Scientist: What surface does this minibinder cover on its target, an FMN hydroxy acid dehydrogenase domain-containing protein?

The target sequence is: MNITNKITREYFDSLLLEFRLMDGIIPSTEFNLYGETFSSPIMTAALSHLKTFNQDLENPMVDYAKGAALANCVHWIGMGSNEELESVIKTGAATIKIIKPYEDEDKIYKKIEHAEKVGALAVGMDIDHIFANDGSLDIVLGEKMSIKSPSTLGKYISSTKLPFIIKGVLSVKDAVKSVEIGAKGIVISHHGGRLDYAVPPLMILPDIAKEIGKDIPIFVDCGITSGMDAYKALALGATAVSVGGHLIPYIRKGGVQGVYDRLQAMTNELRGLMANTGVKDVNSFDSTVIHHKNF

The 80-residue starting binder is: MNVIDQFDPEERAELERFLRHVDRNLAAMRQLNAGAESSAFLDQVDQVEAEIRELMENGEGLTLDEVFDEIERILAPLLQ

In silico complex, binder last:
């Protein structure tokens, strides 16, 4: 595990919950996003190329989406062909498409237009996949990346009626800029450790939530492996959370059913934690339930 | 001791087939990035290879299924 992912895991594990049993309640995990209703604020994460390391499944990208659709959870997809996105949307999964920050801007606008045409729930860009370690522009699977200014991102946002999400926010400054340019969501993320010693998403989440409040949805990923991890993120100010790498073995072992069962198990764990802490619904989280381990 | 040494011949063959598939795909990813002098993506490939090597050297006591699961978790950063 790289140093950033190790630090992120250590931060999750440093957060402790108090019971609030006299406030005990039968809660709802019902979640609304972009005008649609979902069973849980636990979502998939934008994964790409699952076939690359999954020889035995015919179409693991479709299995991933079908599992999310069955669980009635928001689905996310990363880099891939237009045909792949179409196949994912045909599963019935309400799907968010994340576009890499390609140097080729025509490719970006065509991907945005296609996502809108095929009925994606939202579209977005991960802005944290730009630089190589020496500060030059990175090359990702043969595609050159480029710097995306607030002005350039604003043009992408204006080019579609879909909500546009900025993924890879890890500062209050970038969160504020995202709101200012008209983004309709952010993902607090270090992209699985693209910066060594990156701040854990949950460490900076309260500062971001304080500054931008309820202006736009705040999503969190990186290292979420349980309903407890999801609870902690939601309590600290996240609107919803995404689960990626943790689901990969479930895709391999159980396909559609494996994804569904794991999302349901995480949602059930979250619901139990909500019940034990007096949280009636996804709008009722209270960060004062969280205590920081200092021993 | 390499973790593969604890498995019977059929189990070893299955794991070796999987590792060869992983190695082939990592090599293809390097080839697609050929000519880059520095690449954060290639550094992730290097890190993945190092972690798989460490798992194979230090994974004594894991079941075959646990080894597959751990390799897939190690590979996850390349799928984002």
């Amino acid at each position: 595990m790289n140093i950033t992912n190790k630090i992120t895991r250590e931060y999750f594990d440093s957060l402790l919950l108090e019971f609030r049993l006299m406030d005990g309640i039968i809660p709802s995990t019902e979640f609304n996003l972009y005008g649609e209703t979902f069973s849980s604020p636990i979502m998939t994460a934008a994964l790409s190329h699952l076939k690359t390391f999954n020889q035995d499944l015919e179409n693991p990208m479709v299995d991933y989406a079908k599992g999310a659709a069955l669980a009635n959870c928001v689905h996310w997809i990363g880099m891939g062909s237009n045909e792949e996105l179409e196949s994912v949307i045909k599963t019935g999964a309400a799907t968010i498409k994340i576009i890499k920050p390609y140097e080729d801007e025509d490719k970006i606008y065509k991907k945005i237009e296609h996502a809108e045409k095929v009925g994606a729930l939202a579209v977005g860009m991960d802005i944290d996949h730009i630089f190589a370690n020496d500060g030059s522009l990175d090359i990702v699977l043969g595609e050159k990346m480029s710097i995306k200014s607030p002005s350039t991102l604003g043009k992408y946002i204006s080019s579609t009626k879909l909500p546009f999400i900025i993924k890879g926010v890890l500062s209050v400054k970038d969160a504020v800029k995202s709101v200012e340019i008209g983004a309709k969501g952010i993902v607090i993320s270090h992209h699985g450790g693209r910066l060594d010693y990156a701040v854990p998403p949950l460490m900076i989440l309260p500062d971001i939530a304080k500054e931008i409040g309820k202006d736009i949805p705040i999503f969190v990923d990186c290292g979420i492996t349980s309903g407890m991890d999801a609870y902690k993120a939601l309590a600290l100010g996240a609107t919803a959370v995404s689960v990626g790498g943790h689901l990969i073995p479930y895709i391999r072992k159980g396909g559609v059913q494996g994804v569904y069962d794991r999302l349901q198990a995480m949602t059930n764990e979250l619901r139990g934690l909500m019940a034990n802490t007096g949280v009636k619904d996804v709008n009722s989280f209270d960060s004062t339930v969280i205590h920081h381990k200092n021993f | 001791m390499n973790v593969i040494d604890q498995f019977d011949p059929e189990e070893r063959a299955e794991l070796e087939r999987f590792l060869r598939h992983v190695d082939r795909n990592l090599a293809a990813m390097r080839q697609l990035n050929a000519g880059a002098e520095s690449s954060a993506f290639l550094d992730q490939v290097d890190q993945v290879e190092a972690e798989i090597r460490e798992l194979m050297e230090n994974g004594e006591g894991l079941t075959l299924d646990e080894v597959f699961d751990e390799i897939e978790r190690i590979l996850a950063p390349l799928l984002q």

Colleague: It covers target loops around F53 and L141, and a helix bearing P249 and the positively charged R252 and K253. All structures and outcomes here come from computation rather than experiment.

Scientist: What does the binder mutation E72→D do?

Colleague: E72, in helix 3, lies against the target's I248, P249 and R252, forming a salt bridge with the arginine. Shortening it is expected to enhance affinity, so D72 enters the working design. Aspartate keeps the same contacts, which leaves the gain unexplained, though a shorter chain may lose less freedom on binding.

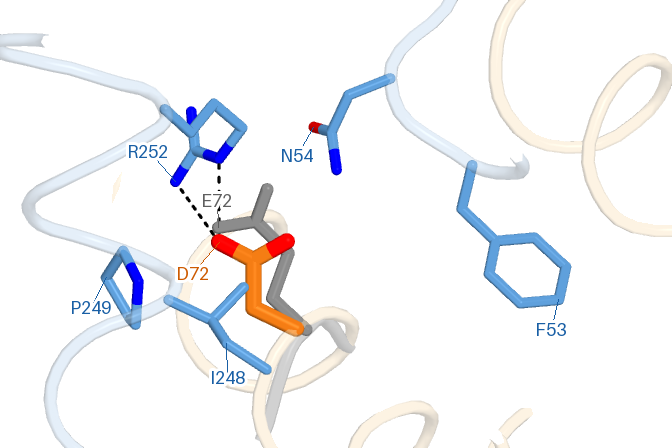
E72→D beside target I248, P249 and R252, with the old side chain gray, the new one orange and target residues blue. Here and below, any dashes link polar atoms that lie close in one sampled model; the text counts only contacts that most of the models share.

Scientist: What about H21→Q in helix 1?

Colleague: The histidine touches target F53 and Q55, and hydrogen-bonds to Q55 and the T52 backbone. Predicted affinity hardly moves, and H21 stays. Glutamine touches Q55 and bonds to its backbone, while binder S39 loses a bond to target I139. The new contacts may roughly offset the losses.

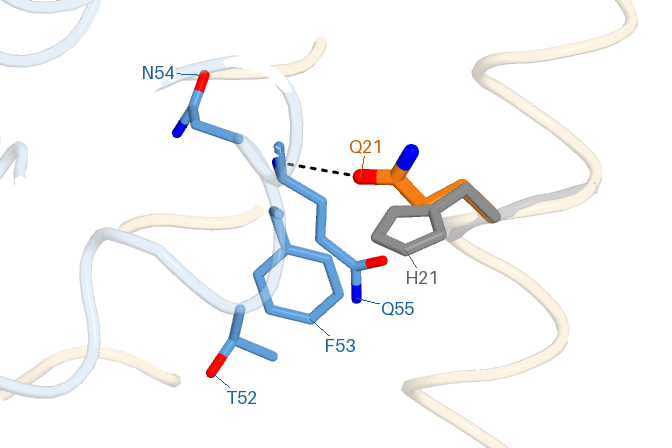
H21→Q near target T52, F53 and Q55.

Scientist: And N25→S together with D72→F?

Colleague: N25, in helix 1, rests against target T52 and F53 and bonds to the T52 backbone, while D72 pairs with target R252. The combination is predicted to destabilize the complex and is dropped. Serine keeps the backbone bond. Phenylalanine reaches target F53 and N54 but cannot form a salt bridge, and binder D69 and R17 lose their bridges to target R252 and D56, respectively. Lost charge pairing is a plausible cause, though neither mutation is isolated.

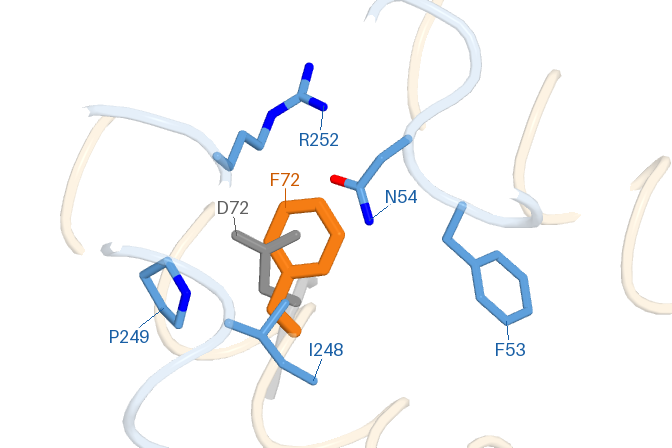
D72→F among target F53, N54, I248, P249 and R252.

Scientist: How does R17→T with D72→I fare?

Colleague: Both replace salt-bridging residues: R17, in helix 1, pairs with target D56, and D72 with R252. This round is expected to reduce affinity, so neither is kept. Threonine makes no lasting contact, and isoleucine touches the same residues as aspartate without the charge. Binder H21 and L26 also leave target F53, and D65 loses its bridge to target K253. Any of these losses could contribute.

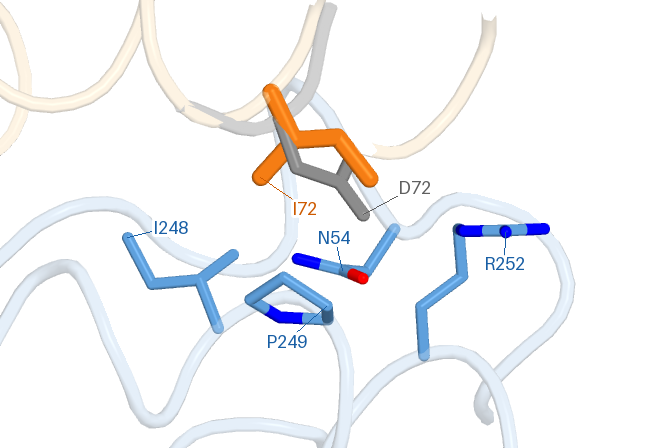
D72→I beside target I248, P249 and R252.

Scientist: What happens with N25→K alone?

Colleague: It replaces the asparagine bonded to the target's T52 backbone. The complex is predicted to be about as stable as before, and the working design stands. Lysine still touches T52 and F53, but the hydrogen bond goes, as does binder R17's bridge to D56. Neither interaction seems essential.

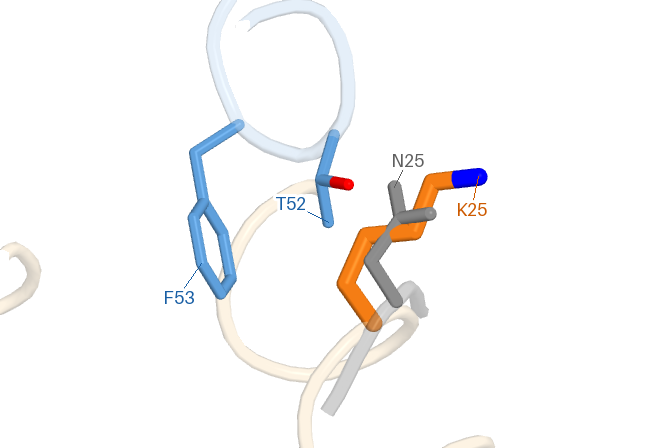
N25→K next to target T52 and F53.

Scientist: And D72→N?

Colleague: Here the aspartate paired with target R252 becomes a neutral residue of similar size. That is predicted to destabilize the complex, so D72 remains. Asparagine bonds to target N54 and touches I248, but loses P249 and R252. Binder R17's bridge goes too, but the previous round tolerates that, which points to the charge at 72.

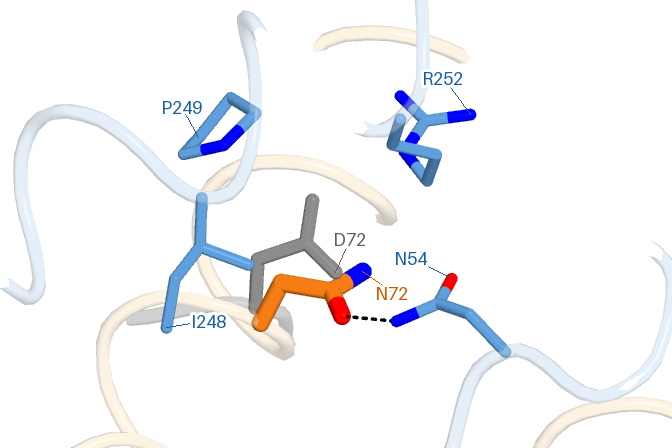
D72→N with target N54, I248, P249 and R252.

Scientist: What does F68→D do in helix 3?

Colleague: The ring of F68 leans on target R252. No real change in affinity is expected, and F68 is retained. Aspartate only grazes the arginine. The ring seems dispensable, and merely placing an acid near R252 is apparently no advantage.

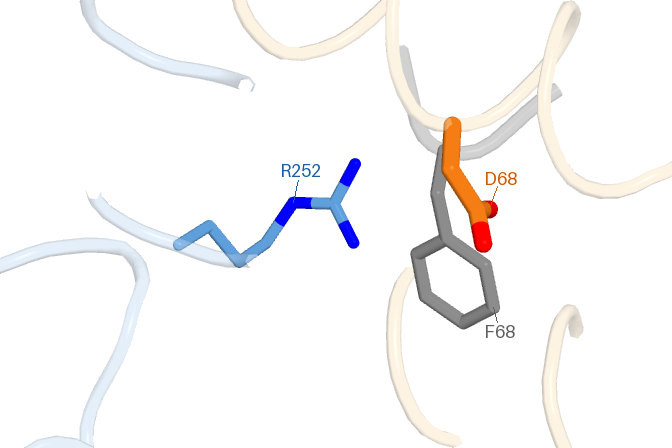
F68→D beside target R252.

Scientist: How about Q47→H with D72→E?

Colleague: Q47, in helix 2, touches target N2, and D72 sits against I248, P249 and R252. Together the mutations are expected to reduce affinity, and both are discarded. Histidine has no persistent contact, while glutamate keeps the salt bridge. This agrees with the first round's preference for aspartate, although losing the N2 contact may also matter.

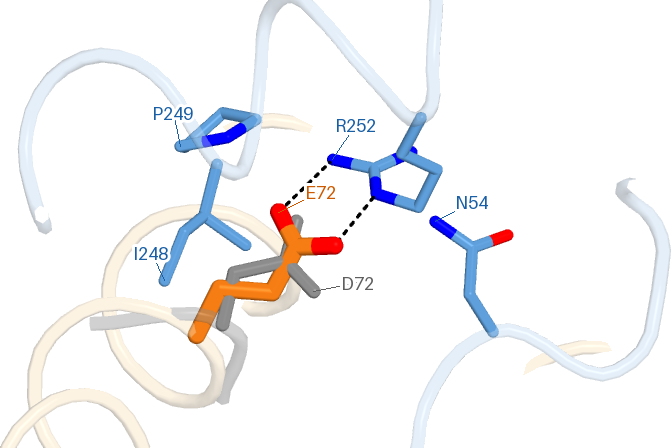
D72→E near target I248, P249 and R252.

Scientist: What comes of N25→G?

Colleague: It removes the side chain that touches target T52 and F53 and bonds to the T52 backbone. The mutation is predicted to stabilize the complex, and G25 joins the working design. Glycine itself scarcely meets the target, but other contacts shift. Binder H21 leaves T52 and F53 and bonds through its backbone to Q55, while binder L32 and S38 gain hydrogen bonds to target G142 and D134, respectively. Glycine usually costs helix stability, but the space it leaves may let this helix settle better against the loops.

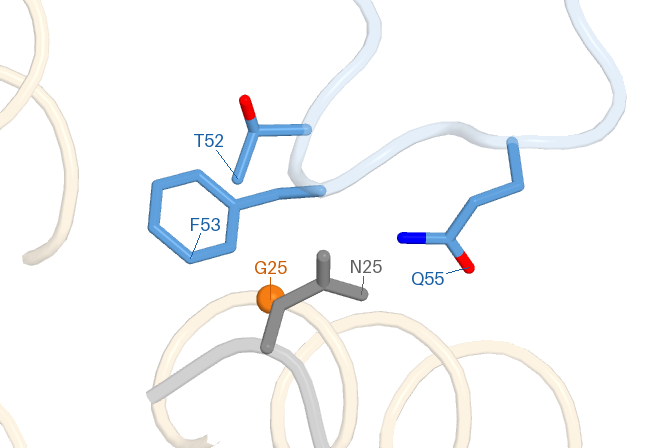
N25→G facing target T52, F53 and Q55.

Scientist: And H21→Q combined with R73→Y?

Colleague: H21 now touches target Q55 and D56, and R73, in helix 3, touches target M1. The pair is expected to enhance affinity, and both are carried forward. Glutamine reaches N54 and adds hydrogen bonds to the backbones of Q55 and D56 and to the D56 side chain. Tyrosine lies against target G245, H246 and P249. H21→Q makes little difference in the earlier round, but its surroundings have changed with G25, so either mutation or both could be responsible.

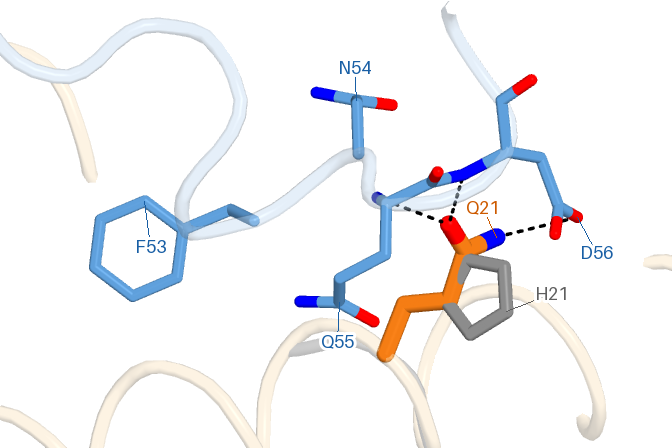
H21→Q alongside target N54, Q55 and D56.

Scientist: What about F68→L with Y73→M?

Colleague: Both rings meet the target helix, F68 at R252 and Y73 at G245, H246 and P249. Predicted stability is essentially unchanged, so the working design keeps them. Leucine still touches R252, methionine only brushes G245 and P249, and binder E51 gains contact with target M1. Tyrosine's contacts may be dispensable, unless the other changes compensate.

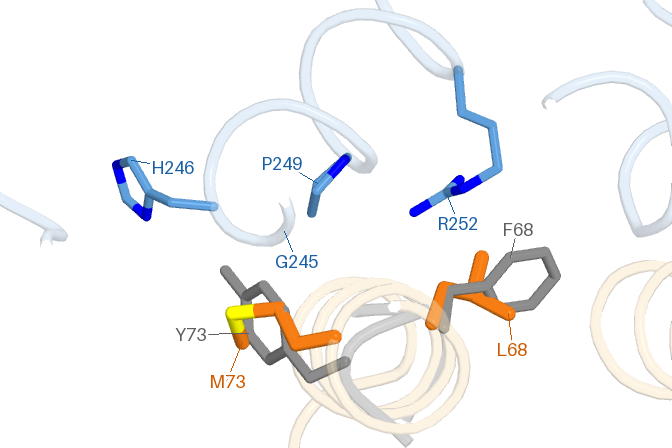
Y73→M and F68→L with target G245, H246, P249 and R252.

Scientist: How do M29→R and D69→S fare together?

Colleague: M29, in helix 1, nestles against target T52, F53 and L141. D69, in helix 3, touches P249 and forms salt bridges with R252 and K253. This round is predicted to destabilize the complex and is set aside. Arginine bonds to T52 but leaves F53, and serine keeps only P249. Binder L32 and N33 also lose backbone bonds to target G142 and L141. Putting charge in a hydrophobic patch and removing it beside basic residues could each be costly.

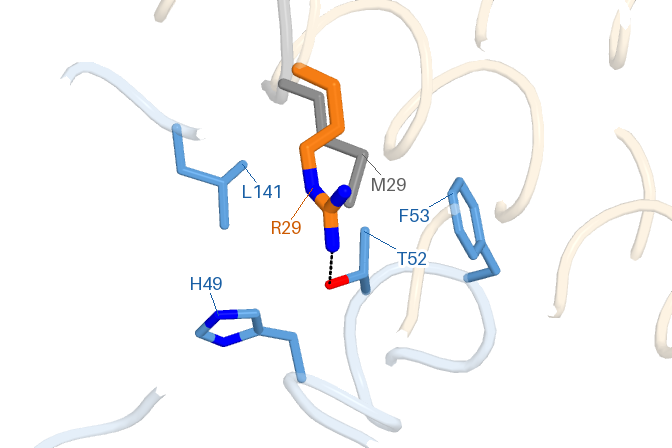
M29→R among target H49, T52, F53 and L141.

Scientist: What does Q80→Y do at the binder's C-terminus?

Colleague: Q80 bonds through its backbone to target K100 and H191. Affinity is expected to stay about level, and glutamine remains. Tyrosine preserves those bonds and adds contact with target L47, H191 and G192. Perhaps the backbone matters more than the side chain at this chain end.

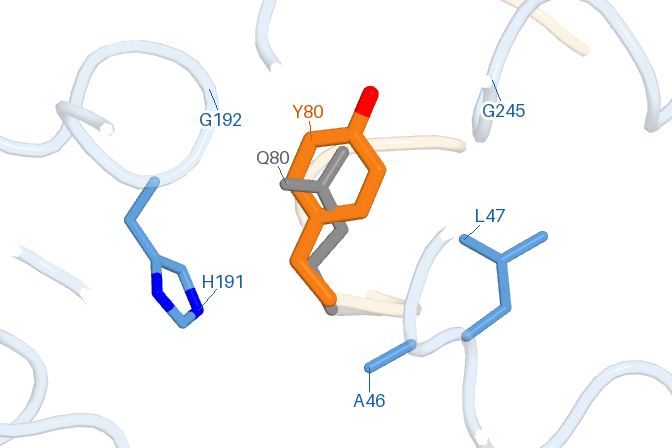
Q80→Y near target L47, H191 and G192.

Scientist: And D72→A?

Colleague: D72 still touches target I248 and P249 and pairs with R252. Trimming it is expected to reduce affinity, so aspartate stays. Alanine keeps I248 and P249 but loses R252, and binder V22 loses contact with target F53. As with asparagine, the missing charge is the likely cause.

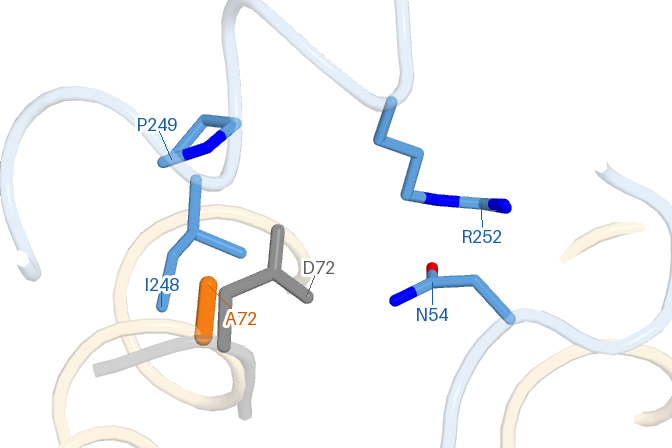
D72→A beside target I248, P249 and R252.

Scientist: What about D65→E?

Colleague: D65, in helix 3, forms a salt bridge with target K253. The predicted effect on stability is negligible, and D65 is kept. Glutamate maintains the bridge and also lies against the lysine, suggesting that either acid fits here.

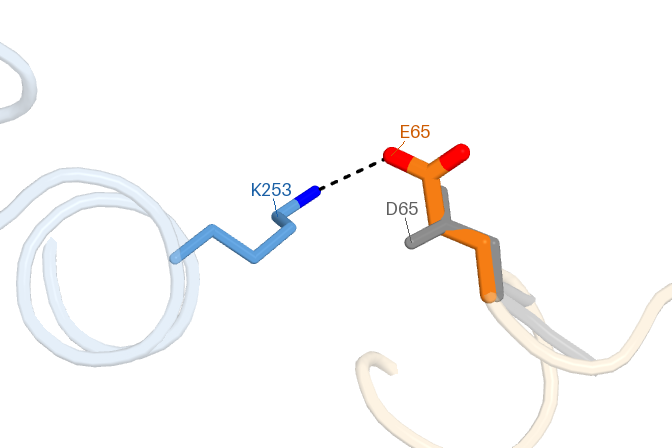
D65→E next to target K253.

Scientist: Which design comes out best overall?

Colleague: The one carrying H21→Q, N25→G, E72→D and R73→Y. It is predicted to form a far more stable complex than the starting binder, with a confidently modelled interface. Its sequence is: MNVIDQFDPEERAELERFLRQVDRGLAAMRQLNAGAESSAFLDQVDQVEAEIRELMENGEGLTLDEVFDEIDYILAPLLQ

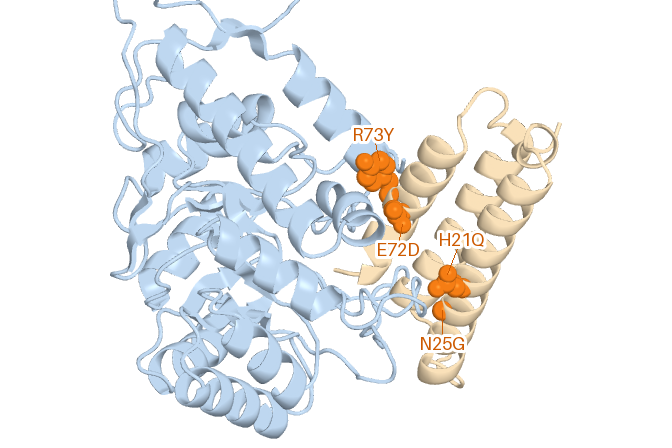
The whole final complex, with the target pale blue, the binder pale orange and side chains that differ from the start as orange spheres.

Scientist: So what does this target want from a binder?

Colleague: The predictions most clearly favor a short acid at binder position 72, facing target R252. Acids at 65 and 69 also pair with that basic helix, though their charges are never removed in isolation. Along the target's T52 to D56 loop, glycine is favored at binder position 25. With it in place, a hydrogen-bonding glutamine at 21 and a tyrosine at 73, against the target helix, are favored as a pair.

In the model, hydrophobic binder residues V22, L26, M29, L75, L78 and L79 surround target F53, while L32 and F41 cover L141. Binder N33, S38, S39 and D43 hydrogen-bond to the target loop from N133 to G142. Those roles rest mostly on modelled contacts alone.

Binder positions 68 and 80 tolerate the substitutions tried, without predicted gain. The predictions argue against neutralizing or lengthening D72, even for more hydrophobic contact, and against combining arginine at 29 with loss of the acid at 69.